The starting design is an 89-residue minibinder that lays its first and third helices against a largely helical surface of YlxQ, a putative ribosomal protein from Clostridia.

Target sequence: MNNMKNIYSLLGISQKAGKVVSGETKTEWAVRRGKVNLVIIAADSSENTIKKFITLCQNYNVEYRVFGEKDKIGHSIGKNRRAVIAISDPNLTKVIIAKIDSKQFC

Starting binder: HDDEEEEEEELEDIFEMFALIAYLIFAIFAEHRKRGGGGDEEEFRRYLRELARIIREFLRAFFAQDVERARRIADEFEDFFVEAMRKFS

Backbone model:
Amino acid sequence: MNNMKNIYSLLGISQKAGKVVSGETKTEWAVRRGKVNLVIIAADSSENTIKKFITLCQNYNVEYRVFGEKDKIGHSIGKNRRAVIAISDPNLTKVIIAKIDSKQFC
Amino acid sequence: HDDEEEEEEELEDIFEMFALIAYLIFAIFAEHRKRGGGGDEEEFRRYLRELARIIREFLRAFFAQDVERARRIADEFEDFFVEAMRKFS
Repeated sequence: MNNMKNIYSLLGISQKAGKVVSGETKTEWAVRRGKVNLVIIAADSSENTIKKFITLCQNYNVEYRVFGEKDKIGHSIGKNRRAVIAISDPNLTKVIIAKIDSKQFC
Repeated sequence: HDDEEEEEEELEDIFEMFALIAYLIFAIFAEHRKRGGGGDEEEFRRYLRELARIIREFLRAFFAQDVERARRIADEFEDFFVEAMRKFS
């Protein structure tokens, strides 16, 4: 059983529900305005992008996870490569975090 | 025999995603009730009846090992979740 597949599927469902912000500029704006509950930073993003969004999320007390690949994240929400996206729903956030965190112990 | 194992794995994957979506819908509905409801309570009760129907029909397909039917119902459930999210979240 591959929990990665379920995580990407949850991202897709989140997008269908209108609960995804995608792209570095839109995500940064949404974090600063308190509009998102979780930021996902693709693990193959540049070191500068990862550091920027970790710092940003810490400053605004927003949950974040480094997870997945830009291509797969983009594909899951019907878009091209995405280094950064955010989830704007607390229940989706809880489920996605639980899945990401349980995978790290496989 | 390999085909049977692949169908069993697919059915288990479908069940796992179905359970995650069910959890999300229950969370939405629980929060709706905690806020004192609001809006059209008859509409909310219709969503509850539909949720029960979808779950019942999914379990029937799952225990019958009817992968195609389980997949169709799981797809319907995703759409139901999106609608429930828009209505009650």

From helix 1, the binder's Met17, Ile21 and Leu24 meet a nonpolar patch that includes target Leu10, Ile13, Leu92 and Val95, flanked by polar contacts from binder Glu16, Tyr23 and Glu31. Helix 3 places binder Glu78, Phe81, Val82 and Met85 along the target stretch from Ile13 to Lys19.

All structures and outcomes here come from modelling, so they are plausible predictions that no experiment has checked. Each step changes the incumbent, the best binder so far, and is compared with it.

## Step 1: Position 27

What does Ala27Pro, in helix 1, do to binding?

Result: Predicted binding is reduced. Alanine rests against target Asn91, whereas proline only grazes it. Binder Glu31 also loses its hydrogen bond to that asparagine, and binder Glu16 its contact with target Met1. Proline lacks the backbone NH that a helix needs, so it probably distorts this stretch.

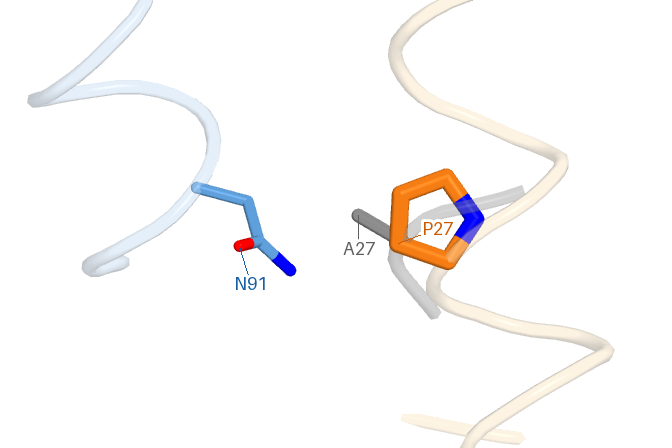
Ala27Pro beside target Asn91, with the old side chain in gray, the new one in orange and target residues in blue. Throughout, dashed lines are the polar contacts of just the one model drawn; some don't hold up in repeat predictions, and the text doesn't count them.

## Step 2: Position 51

How does Leu51Phe, in helix 2, fare?

Result: Predicted binding is essentially unchanged. Neither side chain makes lasting contact with the target, which may explain why the larger ring matters little. Binder Glu16 loses touch with target Met1 at no evident cost. The incumbent stays.

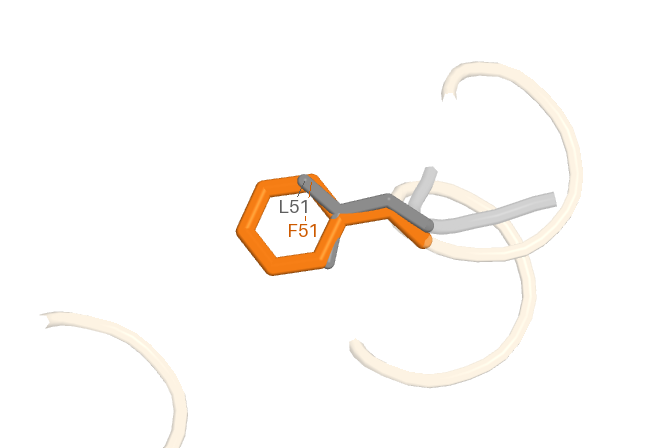
Leu51Phe, with no target residue near enough to be drawn.

## Step 3: Positions 16, 24, 85 and 89

What follows from Glu16Ala + Leu24Gly + Met85Ala + Ser89Gly?

Result: A large predicted loss, and the model cannot place the binder reliably. In the incumbent, Glu16 hydrogen-bonds to target Asn6 and forms a salt bridge with target Lys99. Leu24 sits against target Asn91, Leu92 and Val95, and Met85 against target Lys19 and Leu92, while the terminal Ser89 hardly reaches the target. Shortening them all probably removes too much interface, though no one change can be blamed.

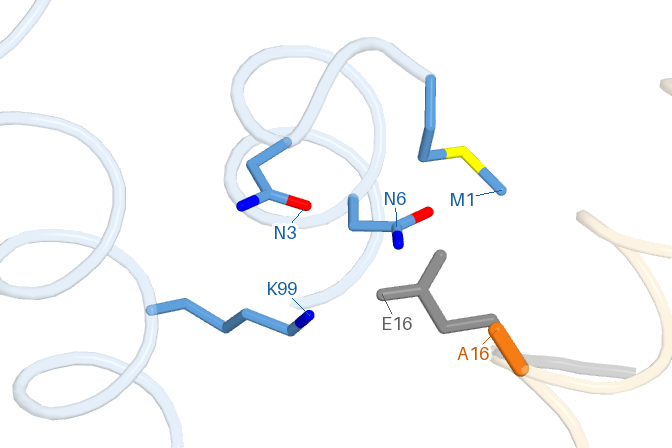
Glu16Ala near target Met1, Asn3, Asn6 and Lys99, with the variant laid onto the earlier design's pose.

## Step 4: Positions 16 and 81

How does the binder respond to Glu16Arg + Phe81Trp?

Result: It is predicted to bind far more weakly, with no dependable arrangement on the target. Arginine puts a positive charge where glutamate paired with target Lys99. Tryptophan may crowd the space that phenylalanine fills against target Ile13 and Leu92. Either could be responsible.

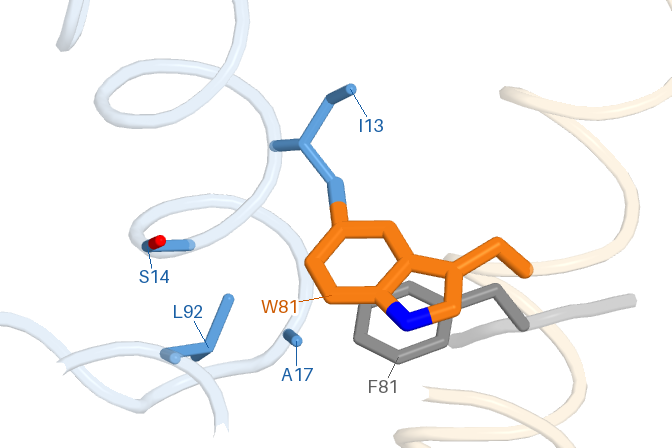
Phe81Trp with target Ile13, Ser14, Ala17 and Leu92.

## Step 5: Positions 17, 23, 24 and 27

What is the effect of Met17His + Tyr23Phe + Leu24Arg + Ala27Met, all in helix 1?

Result: The set is predicted to be strongly deleterious, and how it docks is uncertain. Histidine replaces a methionine lying against target Asn6 and Leu10, and phenylalanine lacks the hydroxyl that bonded to target Lys94. Arginine brings charge to target Leu92 and Val95, while methionine adds bulk by target Asn91. Polar groups on the nonpolar patch are a plausible cause, but none is tested separately.

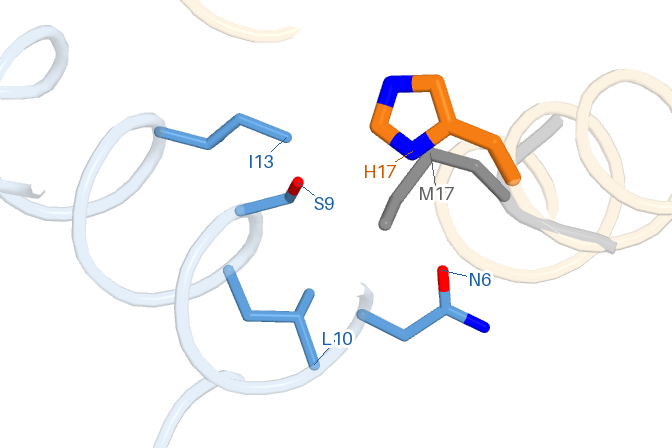
Met17His near target Asn6, Ser9, Leu10 and Ile13, with the variant laid onto the earlier design's pose.

## Step 6: Positions 16, 20, 24 and 81

Where does Glu16Gln + Leu20Thr + Leu24His + Phe81Met leave the design?

Result: Predicted binding is greatly reduced, and no convincing complex emerges. Glutamine cannot form the salt bridge to target Lys99, and threonine is shorter than the leucine that leaned on that lysine. Histidine and methionine alter the polarity and shape presented to target Leu92. Their individual costs are unknown.

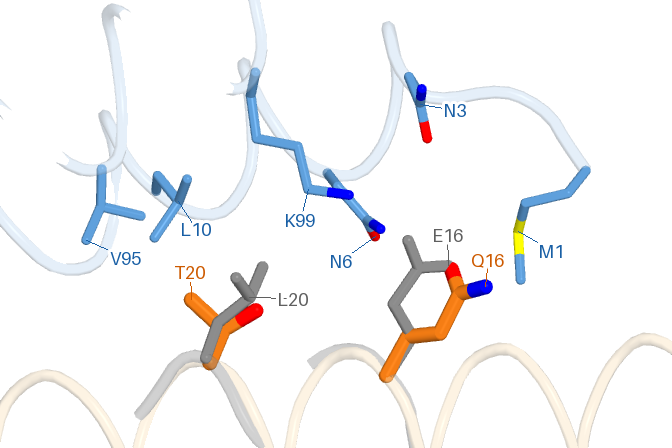
Glu16Gln + Leu20Thr near target Met1, Asn3, Asn6, Leu10, Val95 and Lys99, with the variant laid onto the earlier design's pose.

## Step 7: Positions 13 and 78

What happens with Asp13Ser + Glu78Leu?

Result: The pair brings a large predicted loss and leaves the binder's placement in doubt. In the incumbent, Asp13 touches target Met1, while Glu78 lies against target Ile13 and forms a salt bridge with target Lys16. Leucine could offer nonpolar contact but cannot pair with a charge. This step alone does not separate the two changes.

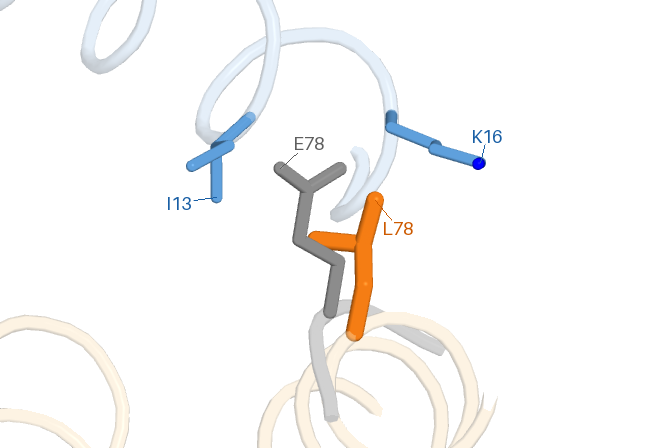
Glu78Leu beside target Ile13 and Lys16.

## Step 8: Positions 12 and 20

How does Glu12Val + Leu20Tyr compare with the incumbent?

Result: This variant is predicted to bind more weakly. Valine gives up the glutamate's faint contact with target Met1. Tyrosine reaches target Val95 as well as Lys99, and binder Asp13 gains a hydrogen bond to target Asn2. However, binder Glu16 parts from target Met1 and binder Val82 from target Ala17. The ring may shift the binder's seating, so that new contacts come at the expense of old ones.

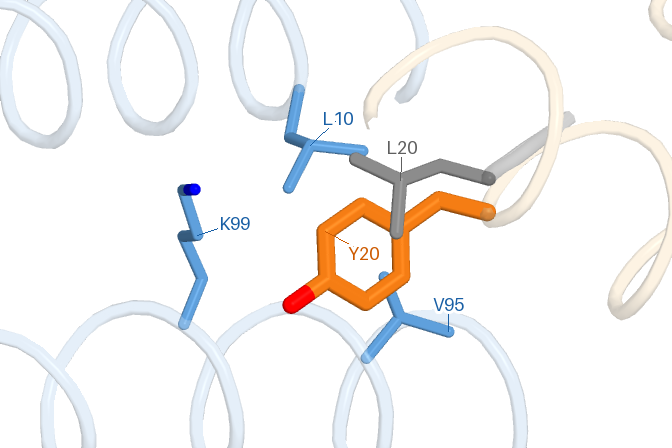
Leu20Tyr with target Leu10, Val95 and Lys99.

## Step 9: Position 24

What does Leu24Lys do on its own?

Result: Predicted binding is sharply reduced, and the model finds no trustworthy fit. Leucine nestles against target Asn91, Leu92 and Val95. Lysine is flexible and charged, so it probably fills this mostly nonpolar site poorly and pays to shed its water. Losing this leucine may also have contributed in steps 3, 5 and 6.

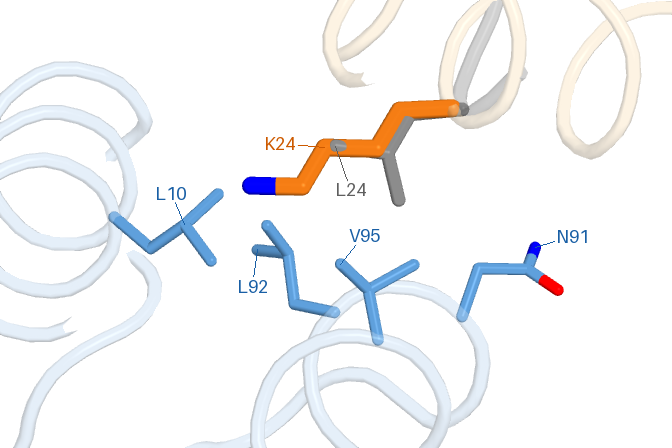
Leu24Lys near target Leu10, Asn91, Leu92 and Val95, with the variant laid onto the earlier design's pose.

## Step 10: Positions 17 and 27

What comes of Met17Leu + Ala27Val?

Result: Predicted binding is improved. Leucine keeps methionine's contact with target Leu10 and trades target Asn6 for Ser9, while valine stays against target Asn91. Binder Asp13 gains a backbone hydrogen bond with target Asn6, although binder Glu16 leaves target Met1. The branched side chains may fit more snugly, but the credit cannot be divided. Both changes enter the incumbent.

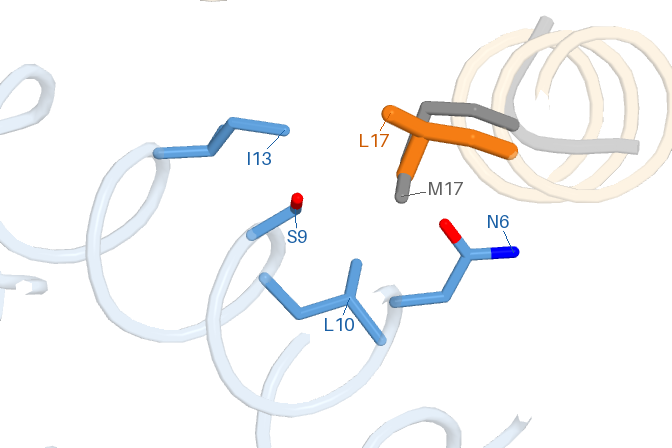
Met17Leu with target Asn6, Ser9, Leu10 and Ile13.

## Step 11: Position 24

How does the design take Leu24Met?

Result: The change is predicted to be strongly deleterious. Methionine still touches target Leu92 and Val95, and a backbone hydrogen bond replaces the packing against target Asn91. These contacts do not explain so large a loss. Together with the lysine result, it suggests that the site depends on leucine's branched shape as well as its nonpolar character.

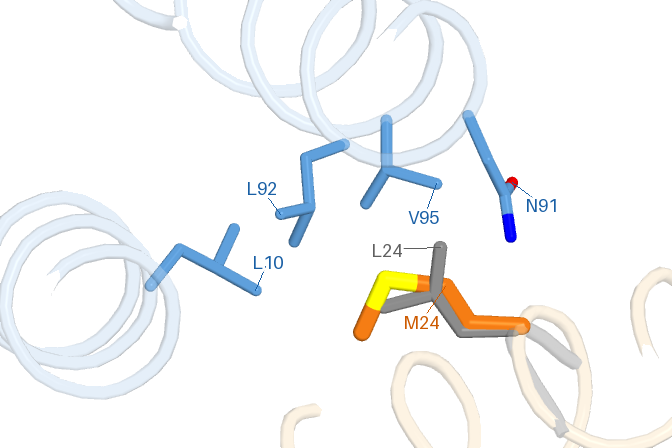
Leu24Met with target Leu10, Asn91, Leu92 and Val95.

## Step 12: Position 82

What is the outcome of Val82Leu, in helix 3?

Result: It is predicted to be about neutral. Leucine meets target Lys16 and Ala17 just as valine does, while binder Phe81 and Met85 lose contact with target Leu92. The site seems to accept a slightly longer side chain without rewarding it. Valine stays.

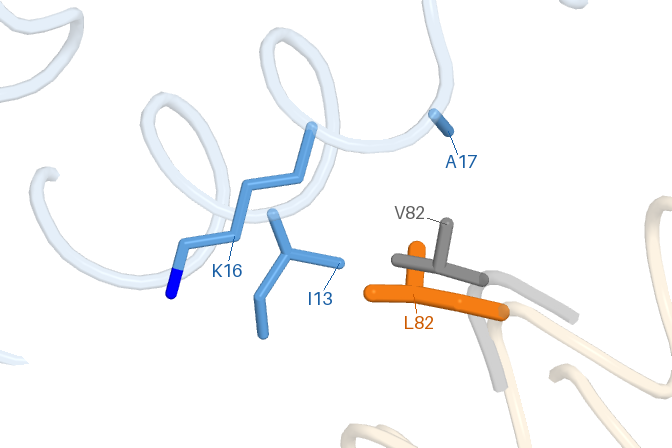
Val82Leu with target Ile13, Lys16 and Ala17.

## Step 13: Position 78

What does Glu78Leu do by itself?

Result: The binder is predicted to bind much more weakly, and its position becomes uncertain. Leucine cannot keep glutamate's salt bridge to target Lys16, and any contact it might offer target Ile13 apparently fails to compensate. The charge pair therefore looks important, and its removal could also account for step 7.

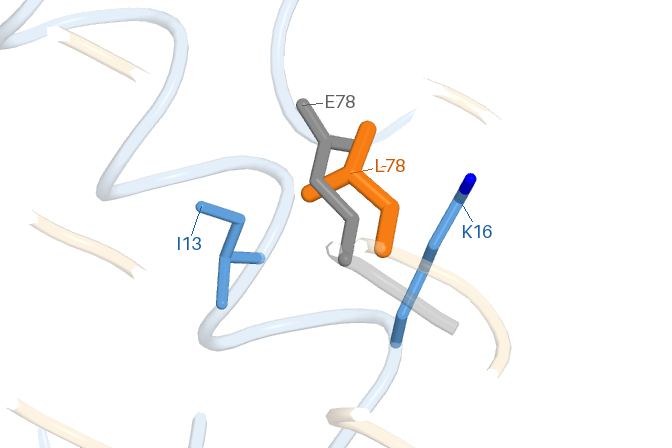
Glu78Leu next to target Ile13 and Lys16.

## Step 14: Positions 17, 31, 78 and 82

How does Leu17Lys + Glu31Arg + Glu78Ser + Val82Phe fare?

Result: A large predicted loss, with no well-defined complex. Lysine brings charge to target Leu10, and arginine replaces the glutamate bonded to target Asn91. Serine gives up the salt bridge to target Lys16, and phenylalanine adds bulk by target Ala17. The missing salt bridge is a suspect after step 13, but all four changes may contribute.

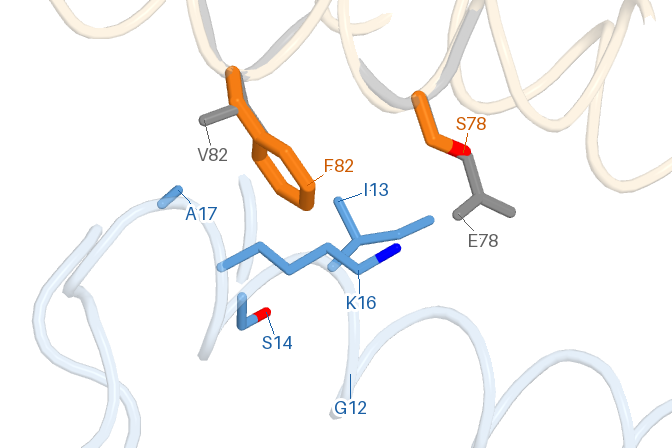
Glu78Ser + Val82Phe near target Gly12, Ile13, Ser14, Lys16 and Ala17, with the variant laid onto the earlier design's pose.

## Step 15: Positions 16 and 82

What follows from Glu16Leu + Val82Ala?

Result: Predicted binding is greatly reduced. Leucine only brushes target Asn6, losing the hydrogen bond there and the salt bridge to target Lys99. Alanine keeps target Lys16 but no longer reaches Ala17. Binder Asp13 loses its bond to target Asn6, and binder Leu17 leaves target Leu10. Helix 3 gains contacts, as binder Asp79 pairs with target Lys16 and binder Met85 meets target Ala17, but these apparently cannot offset a loosened helix 1.

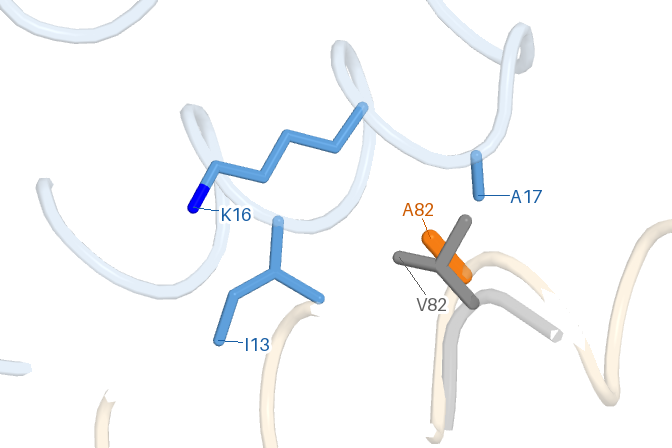
Val82Ala with target Ile13, Lys16 and Ala17.

## Step 16: Position 21

What is the effect of Ile21Val, in helix 1?

Result: The variant is predicted to bind more tightly. Isoleucine presses against target Ile13, whereas the shorter valine only skims it, and binder Met85 loses contact with target Leu92. The contacts do not explain the gain, though relief of crowding is one possibility. Val21 joins the incumbent.

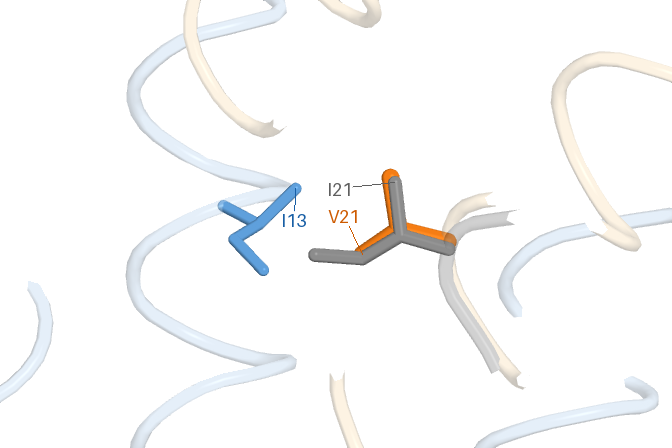
Ile21Val beside target Ile13.

## Step 17: Positions 9, 44, 71 and 81

What happens with Glu9Gln + Phe44Tyr + Arg71Gln + Phe81Tyr?

Result: The combination is predicted to be beneficial. Gln9 settles against target Met1, which glutamate scarcely reached. Tyr81 keeps the ring contact with target Ile13 but loses that with Leu92. Binder positions 44 and 71 make no persistent target contact before or after, so any effect of theirs is probably indirect. No change is isolated, and all four are carried forward.

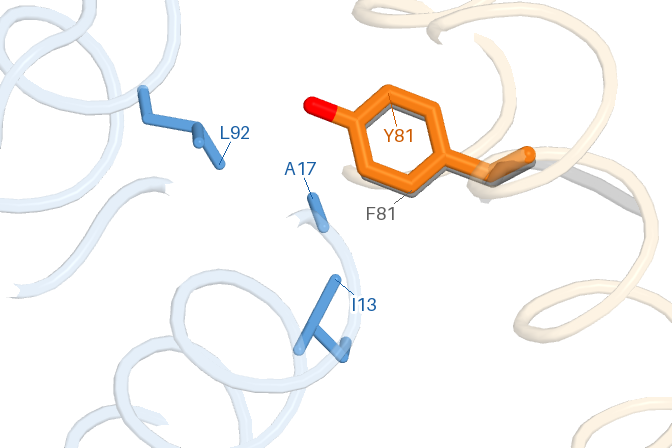
Phe81Tyr with target Ile13, Ala17 and Leu92.

## The final design

The best design overall carries Glu9Gln + Met17Leu + Ile21Val + Ala27Val + Phe44Tyr + Arg71Gln + Phe81Tyr. It is predicted to bind far more tightly than the starting design, and its interface is modelled with confidence.

Final binder: HDDEEEEEQELEDIFELFALVAYLIFVIFAEHRKRGGGGDEEEYRRYLRELARIIREFLRAFFAQDVERAQRIADEFEDFYVEAMRKFS

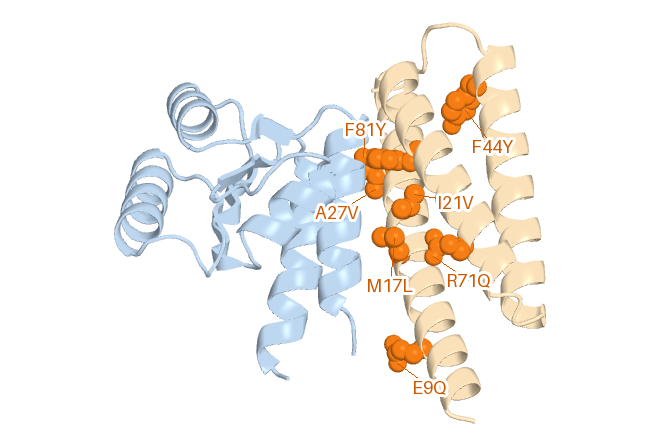
The whole final complex, with the target in pale blue, the binder in pale orange and side chains that differ from the start as orange spheres.

## What this target wants

The predictions favor a closely fitted nonpolar center with acidic residues at its edges. The clearest preferences are for binder Leu24, against target Asn91, Leu92 and Val95, and binder Glu78, paired with target Lys16. Binder Glu16, bonded to target Asn6 and Lys99, also looks worth keeping, although it is only ever changed alongside other residues.

Around these, the model favors modest nonpolar side chains on the binder: Leu17 by target Leu10, Leu20 by target Val95 and Lys99, Val21 by target Ile13, Val27 by target Asn91, and valine or leucine at 82 by target Lys16 and Ala17. The best design also has an aromatic ring at 81 against target Ile13, and Glu31 hydrogen-bonded to target Asn91.

The predictions argue against proline at binder position 27, against replacing Leu24 even with methionine, and against removing the glutamates that face target lysines. They also caution against adding charge or bulk to the nonpolar center, since extra contacts need not mean a better fit.